Design review of a minibinder against a LytR/AlgR family regulator

The starting design was an 86-residue minibinder modelled against a LytR/AlgR family response regulator transcription factor from Chryseobacterium, possibly a single domain of that protein.

Target: MKSSGQRHRIDFNEILYVESIKDYVNIRTENEEFIVLDTLKSMEIQLSERFVRIHKFFIVNLDKIKSIGAKKVNFPGYEIPIGESYRAGLLDRLK

Starting design: PPPLKMDVERVDENVLLIRVRVEDLSNLEEVIEELRESMKKMAKEFGVKDKERVRDVFEVLAKVIPKASAGMLIYALMPVNDSSSQ

In silico complex, binder last:
Amino acid sequence: MKSSGQRHRIDFNEILYVESIKDYVNIRTENEEFIVLDTLKSMEIQLSERFVRIHKFFIVNLDKIKSIGAKKVNFPGYEIPIGESYRAGLLDRLK
Amino acid sequence: PPPLKMDVERVDENVLLIRVRVEDLSNLEEVIEELRESMKKMAKEFGVKDKERVRDVFEVLAKVIPKASAGMLIYALMPVNDSSSQ
């Protein structure tokens, strides 16, 4: 959102992950969720380098990951799957 | 008391901000029905003519809300996009 994004009510450092649902994205923080008409491709451009796409439907904040398993990324209270083709890119970004 | 509360505000000429506060998730059917009625009331109050847009936002909220915790605040930015406005 052009003007809303400039005033942003969302601090990137607070975002845990972004999920694609239909034509919308759900941006999740610890206590809030924000649903906007957007795509993950567009979100990748708007978000900082600390965010990485790990699945067809998910972008995660590297700084918020609790642990990384073989097929999923863990956040406090949440698990997000790692798409097979996204695994190598995720591991490269953790460095 | 209603299981969720919805507040709606126009934040841009073409965008409504929908705020949902989840109060009680113990009866999900009741939560979803309250959401449905609240979305209908919002569409009428703000003159939203794009029924497909309202339905899509409702369906996204209906998917997100059951995964929320009580006390979670959910915000949806809904474009009020009709041919006469753009």
């Amino acid at each position: 959102m052009k003007s809303s994004g400039q005033r942003h009510r969302i601090d990137f450092n607070e975002i845990l992950y972004v999920e694609s649902i239909k034509d919308y994205v759900n941006i999740r923080t610890e206590n809030e969720e924000f649903i906007v008409l957007d795509t993950l491709k567009s979100m990748e451009i708007q978000l900082s380098e600390r965010f990485v796409r790990i699945h067809k439907f998910f972008i995660v904040n590297l700084d918020k990951i609790k642990s990384i398993g073989a097929k999923k990324v863990n956040f406090p209270g949440y698990e997000i799957p790692i798409g097979e083709s996204y695994r190598a890119g995720l591991l490269d970004r953790l460095k | 008391p209603p299981p969720l509360k919805m507040d709606v505000e126009r934040v841009d000429e073409n965008v409504l901000l929908i705020r949902v506060r989840v109060e009680d998730l113990s009866n999900l059917e009741e939560v979803i029905e309250e959401l449905r009625e609240s979305m209908k009331k919002m569409a009428k109050e703000f003159g939203v003519k794009d029924k497909e847009r309202v339905r899509d936002v409702f369906e996204v909220l209906a998917k997100v809300i059951p995964k929320a915790s009580a006390g979670m605040l959910i915000y949806a930015l809904m474009p009020v996009n009709d041919s006469s406005s753009q």

The binder's third strand paired with the edge of a target sheet, with L73, Y75 and L77 making backbone hydrogen bonds to target N31, E33 and I35. Its second helix laid V57, V60, L61 and V64 across a patch formed by target I21, Y24, N26 and I35, while binder E59 formed a salt bridge with target K22.

All structures and changes in binding were computed, and none was checked by experiment. Each step was compared with the parent, the best design up to that point.

Step 1. A68Y ranked worse than the starting design. In a binder loop, alanine had only grazed target E33, whereas tyrosine packed against target R28 and E33 and hydrogen-bonded to the latter. However, binder V64 lost contact with target I35, and binder L73 lost its backbone bond to target N31. The ring may have made room for itself at the expense of the existing fit.

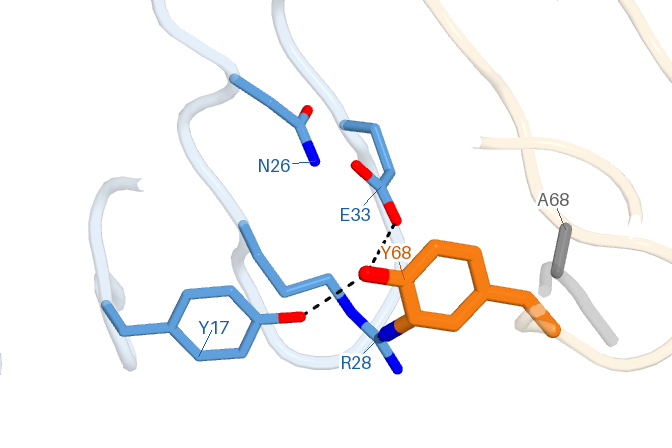
A68Y near target R28 and E33, with the old side chain gray, the new one orange and target residues blue. Each close-up shows one of several predicted models, with close polar atoms joined by dashes; the discussion ignores those that don't recur across predictions.

Step 2. L61K+A76I gave a large predicted loss. L61, on the second helix, had packed against target I35, and A76, on the third strand, had lightly touched it. The variant could not be placed reliably on the target. A charge beside this hydrophobic residue is a plausible cause, though the two mutations were not separated.

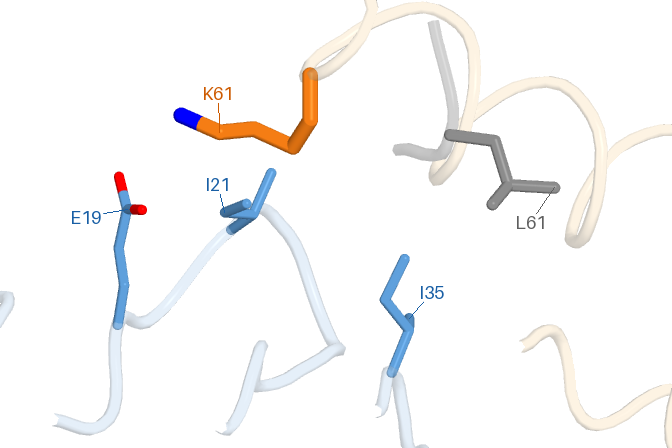
L61K, overlaid on the parent's pose, with target E19, I21 and I35.

Step 3. V64L+L77T scored below the parent. On the helix, leucine kept valine's contacts with target N26 and I35 and also reached I21. On the strand, threonine kept the backbone bond to target I35 but lost the packing on V36. Either crowding in the helix or the shorter strand side chain could have been responsible.

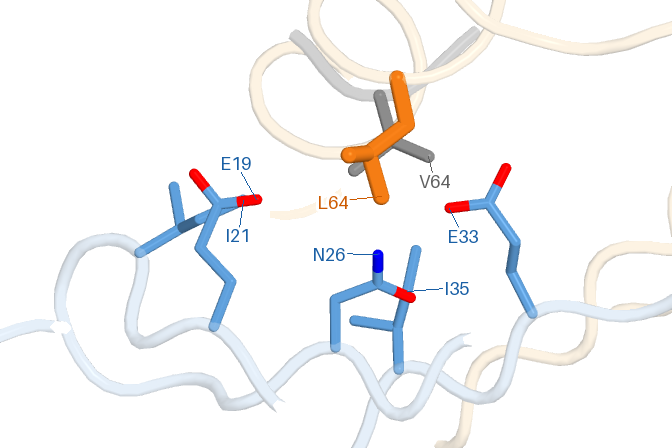
V64L with target I21, N26 and I35.

Step 4. V57A+Y75R left the ranking about level, and the parent was kept. Alanine on the helix gave up most of the contact with target Y24. Arginine on the strand replaced tyrosine's hydrogen bond and packing at target E32 with a salt bridge, while retaining the backbone pairing and the contact with target F34. Both mutations may have been tolerated, or their effects may have cancelled.

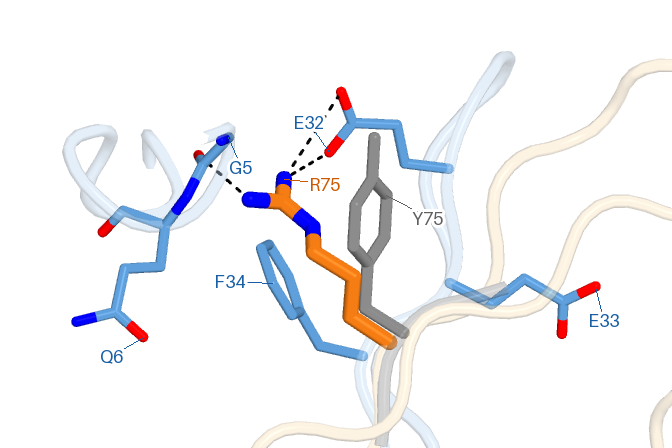
Y75R with target E32, E33 and F34.

Step 5. D56R made no clear difference to predicted affinity and was not kept. The helix aspartate had sat near the like-charged target D23, and arginine turned that into a salt bridge. Binder K63 now lay close to target K22, however, so one repulsion may simply have replaced another.

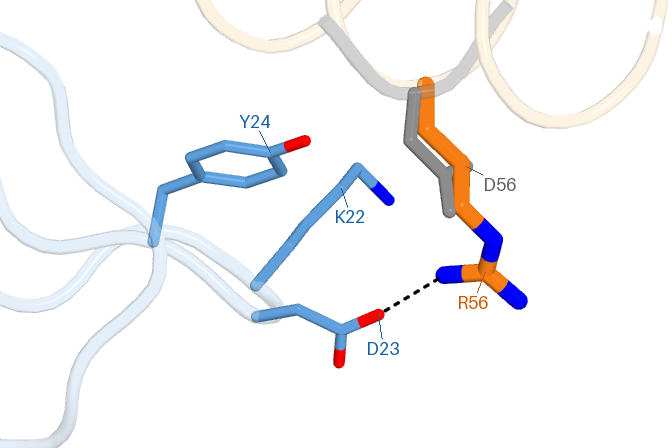
D56R with target K22, D23 and Y24.

Step 6. With V64K+Y75W, predicted affinity fell sharply. No dependable pose emerged. Helix residue V64 had packed on target N26 and I35, and strand residue Y75 on target E32 and F34. Lysine may have been too polar for the first site, or tryptophan too bulky for the second.

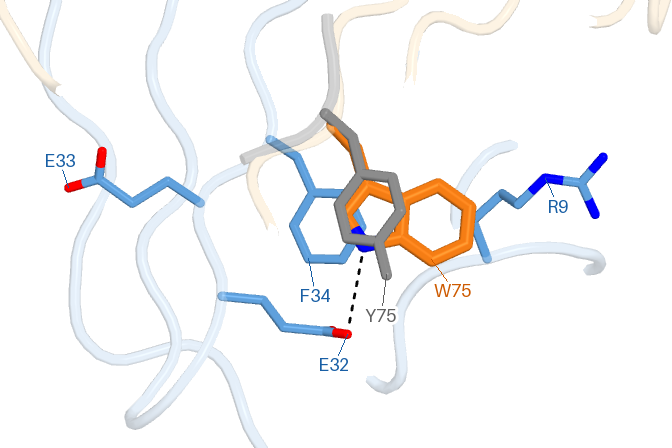
Y75W with target E32, E33 and F34.

Step 7. V60T brought a predicted loss. This helix valine had touched target I21, Y24 and I35, and threonine kept only the two isoleucines. The side chains are nearly the same shape, which suggests that the patch preferred a methyl group to a hydroxyl.

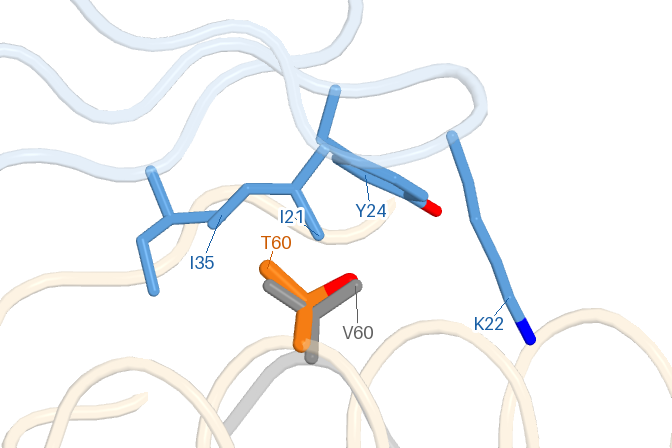
V60T with target I21, Y24 and I35.

Step 8. L73K scored above the parent and was carried forward. Both residues made the same backbone bonds from the third strand to target N31 and E33, so the contacts did not explain the gain. A positive charge may have suited the acidic target stretch around E30, E32 and E33, although no salt bridge appeared.

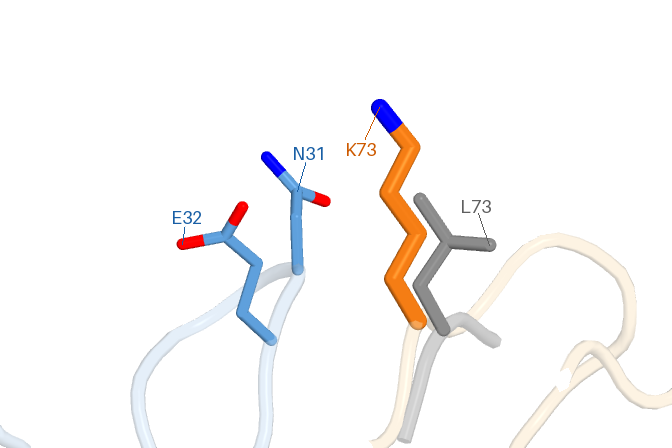
L73K with target N31 and E32.

Step 9. I74M ranked worse than the new parent. Isoleucine on the third strand had packed against target E33, which methionine hardly reached. A branched side chain favors strand geometry and may have filled the space near the backbone better.

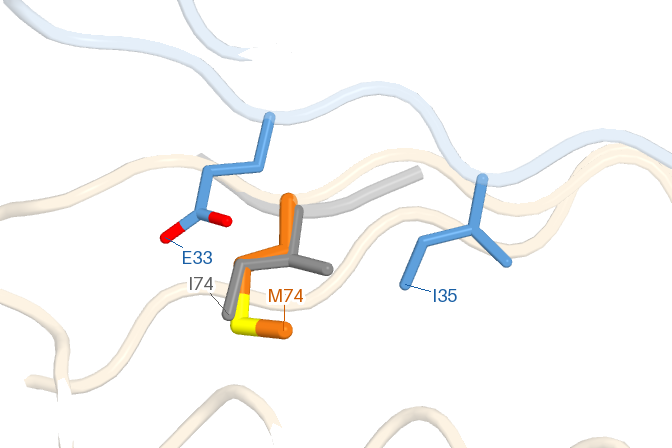
I74M with target E33 and I35.

Step 10. V15W+L17Q scored about the same as the parent and was set aside. These second-strand positions had made no consistent target contact, and the replacements only brushed target S3 and H8, respectively. Binder L77 and P79 lost their packing on target V36 and L37 without an evident net cost.

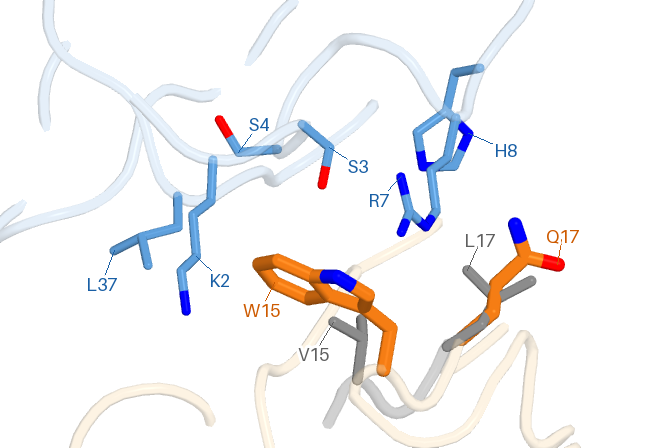
V15W+L17Q with target S3, R7, H8 and L37.

Step 11. Predicted affinity fell with K73Q+A76I. Glutamine preserved the strand's backbone bonds but removed the charge introduced in step 8. Isoleucine added target Y24 to alanine's contact with I35. Elsewhere, binder I74 gained target I35, while binder L61 and P79 lost target I35 and L37. The missing charge, the repacking or both could account for the result.

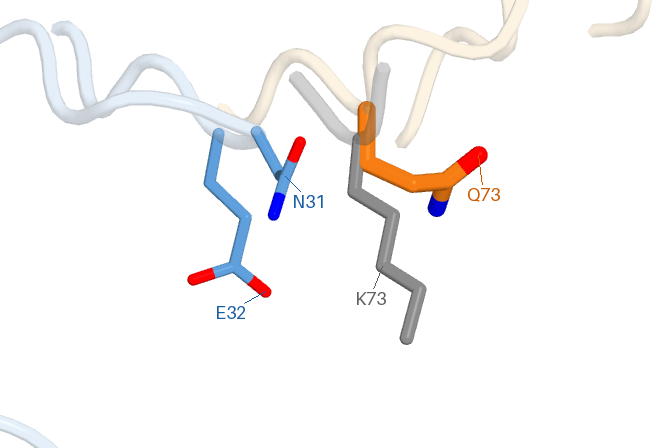
K73Q with target N31 and E32.

Step 12. D56K scored below the parent. Here the helix aspartate had only skimmed target K22, and lysine formed a salt bridge with target D23. As in step 5, that bridge brought no benefit, perhaps because a positive charge near target K22 offset it.

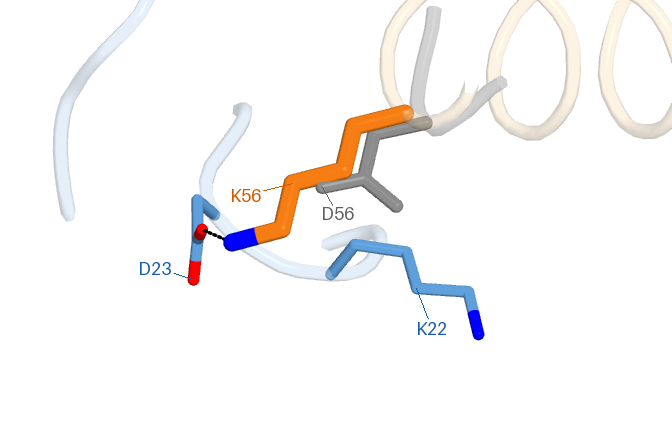
D56K with target K22 and D23.

Step 13. L17V+A76K ranked far worse, and its position on the target was uncertain. Binder L17 had no steady target contact, whereas A76 had packed on target I35. Lysine against that hydrophobic surface was the likelier problem, though valine could have disturbed the binder's own fold.

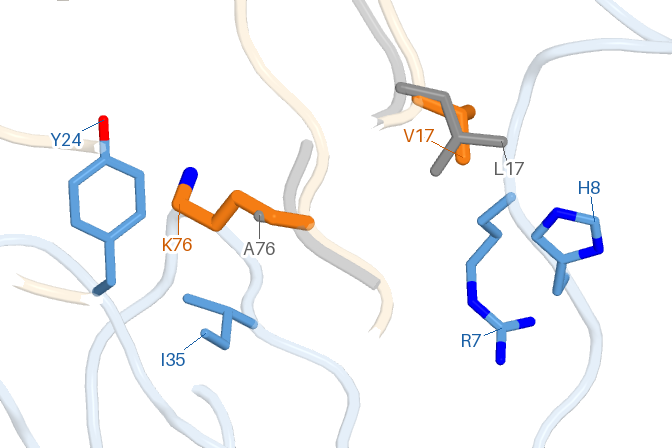
L17V+A76K with target R7, H8, Y24 and I35.

Step 14. K67R+A76M produced a predicted gain and became the parent. Arginine on the helix maintained lysine's salt bridge with target E19. Methionine on the strand extended alanine's packing from target I35 to Y24, while binder V57 and L61 lost their contacts with that pair. A flexible hydrophobic chain may have suited the space, but isoleucine had reached the same residues in step 11, and arginine may have contributed too.

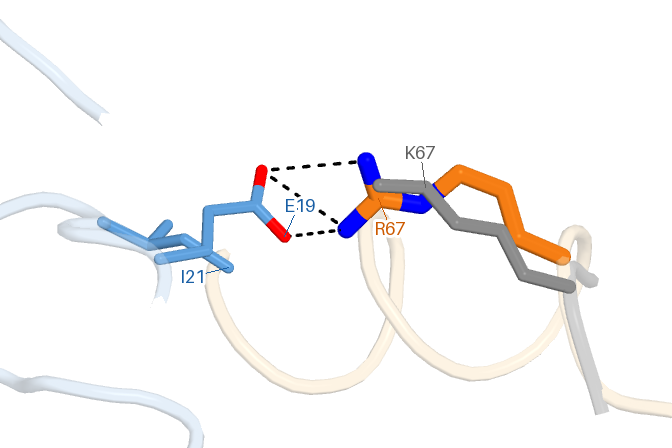
K67R with target E19 and I21.

Step 15. D12S+E59Q was essentially neutral in the ranking, so the parent stood. Serine on the first strand lost a marginal contact with target S4. Glutamine on the helix exchanged the salt bridge to target K22 for a hydrogen bond, suggesting that a polar partner could suffice there.

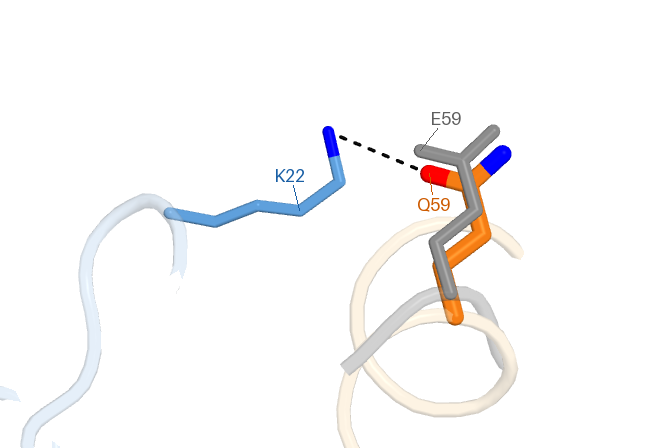
E59Q with target K22.

Step 16. Predicted affinity rose with M72G+L77E, and both third-strand mutations were kept. Methionine had packed on target R28, N31, E32 and E33, while glycine scarcely touched N31. Glutamate preserved leucine's backbone bond to target I35 and packing on V36, and added a salt bridge to target R7 and a hydrogen bond to H8. Those polar contacts offer a plausible explanation, but neither mutation was tried alone.

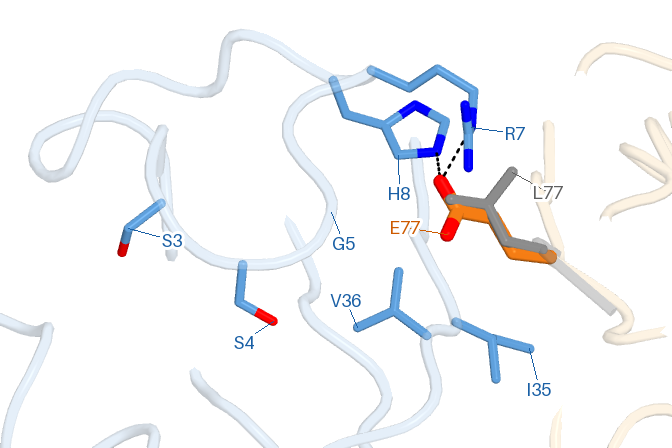
L77E with target R7, H8, I35 and V36.

The best design was that of step 16, carrying K67R+M72G+L73K+A76M+L77E. It ranked far better than the start, and its interface was predicted with confidence.

Final design: PPPLKMDVERVDENVLLIRVRVEDLSNLEEVIEELRESMKKMAKEFGVKDKERVRDVFEVLAKVIPRASAGGKIYMEMPVNDSSSQ

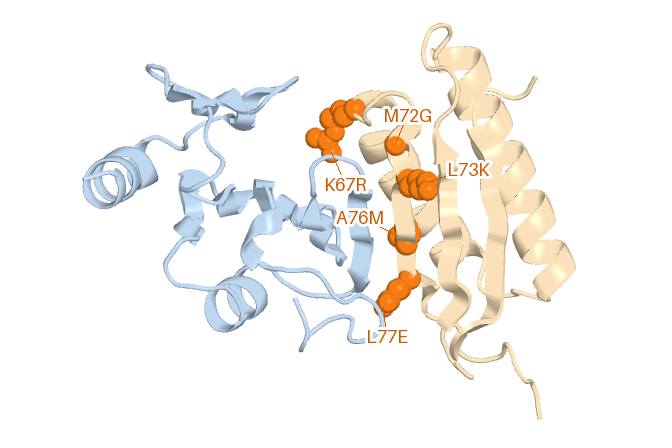
The final complex, with the target pale blue, the binder pale orange and side chains that differ from the start as orange spheres.

The predictions favored a binder that paired its strand with target N31, E33 and I35 and covered target I21, Y24 and I35 with hydrophobic side chains. Valine at binder 60 and isoleucine at 74 each scored above the one substitute tried. Valine at 64 and methionine at 76 completed the packing, though the evidence for them came from paired mutations. Binder 75 accommodated tyrosine, and apparently arginine, against target E32 and F34.

Around that core, the favored design placed lysine at binder 73, arginine at 67 facing target E19, glutamate at 77 facing target R7 and H8, and a polar or acidic residue at 59 facing target K22. The long side chain at binder 72 appeared dispensable.

The predictions argued against tyrosine at binder 68 and gave no reward for a positive charge at 56. Above all, they cautioned against charge on the hydrophobic patch: every variant with lysine at binder 61, 64 or 76 ranked far worse, although each also carried a second mutation.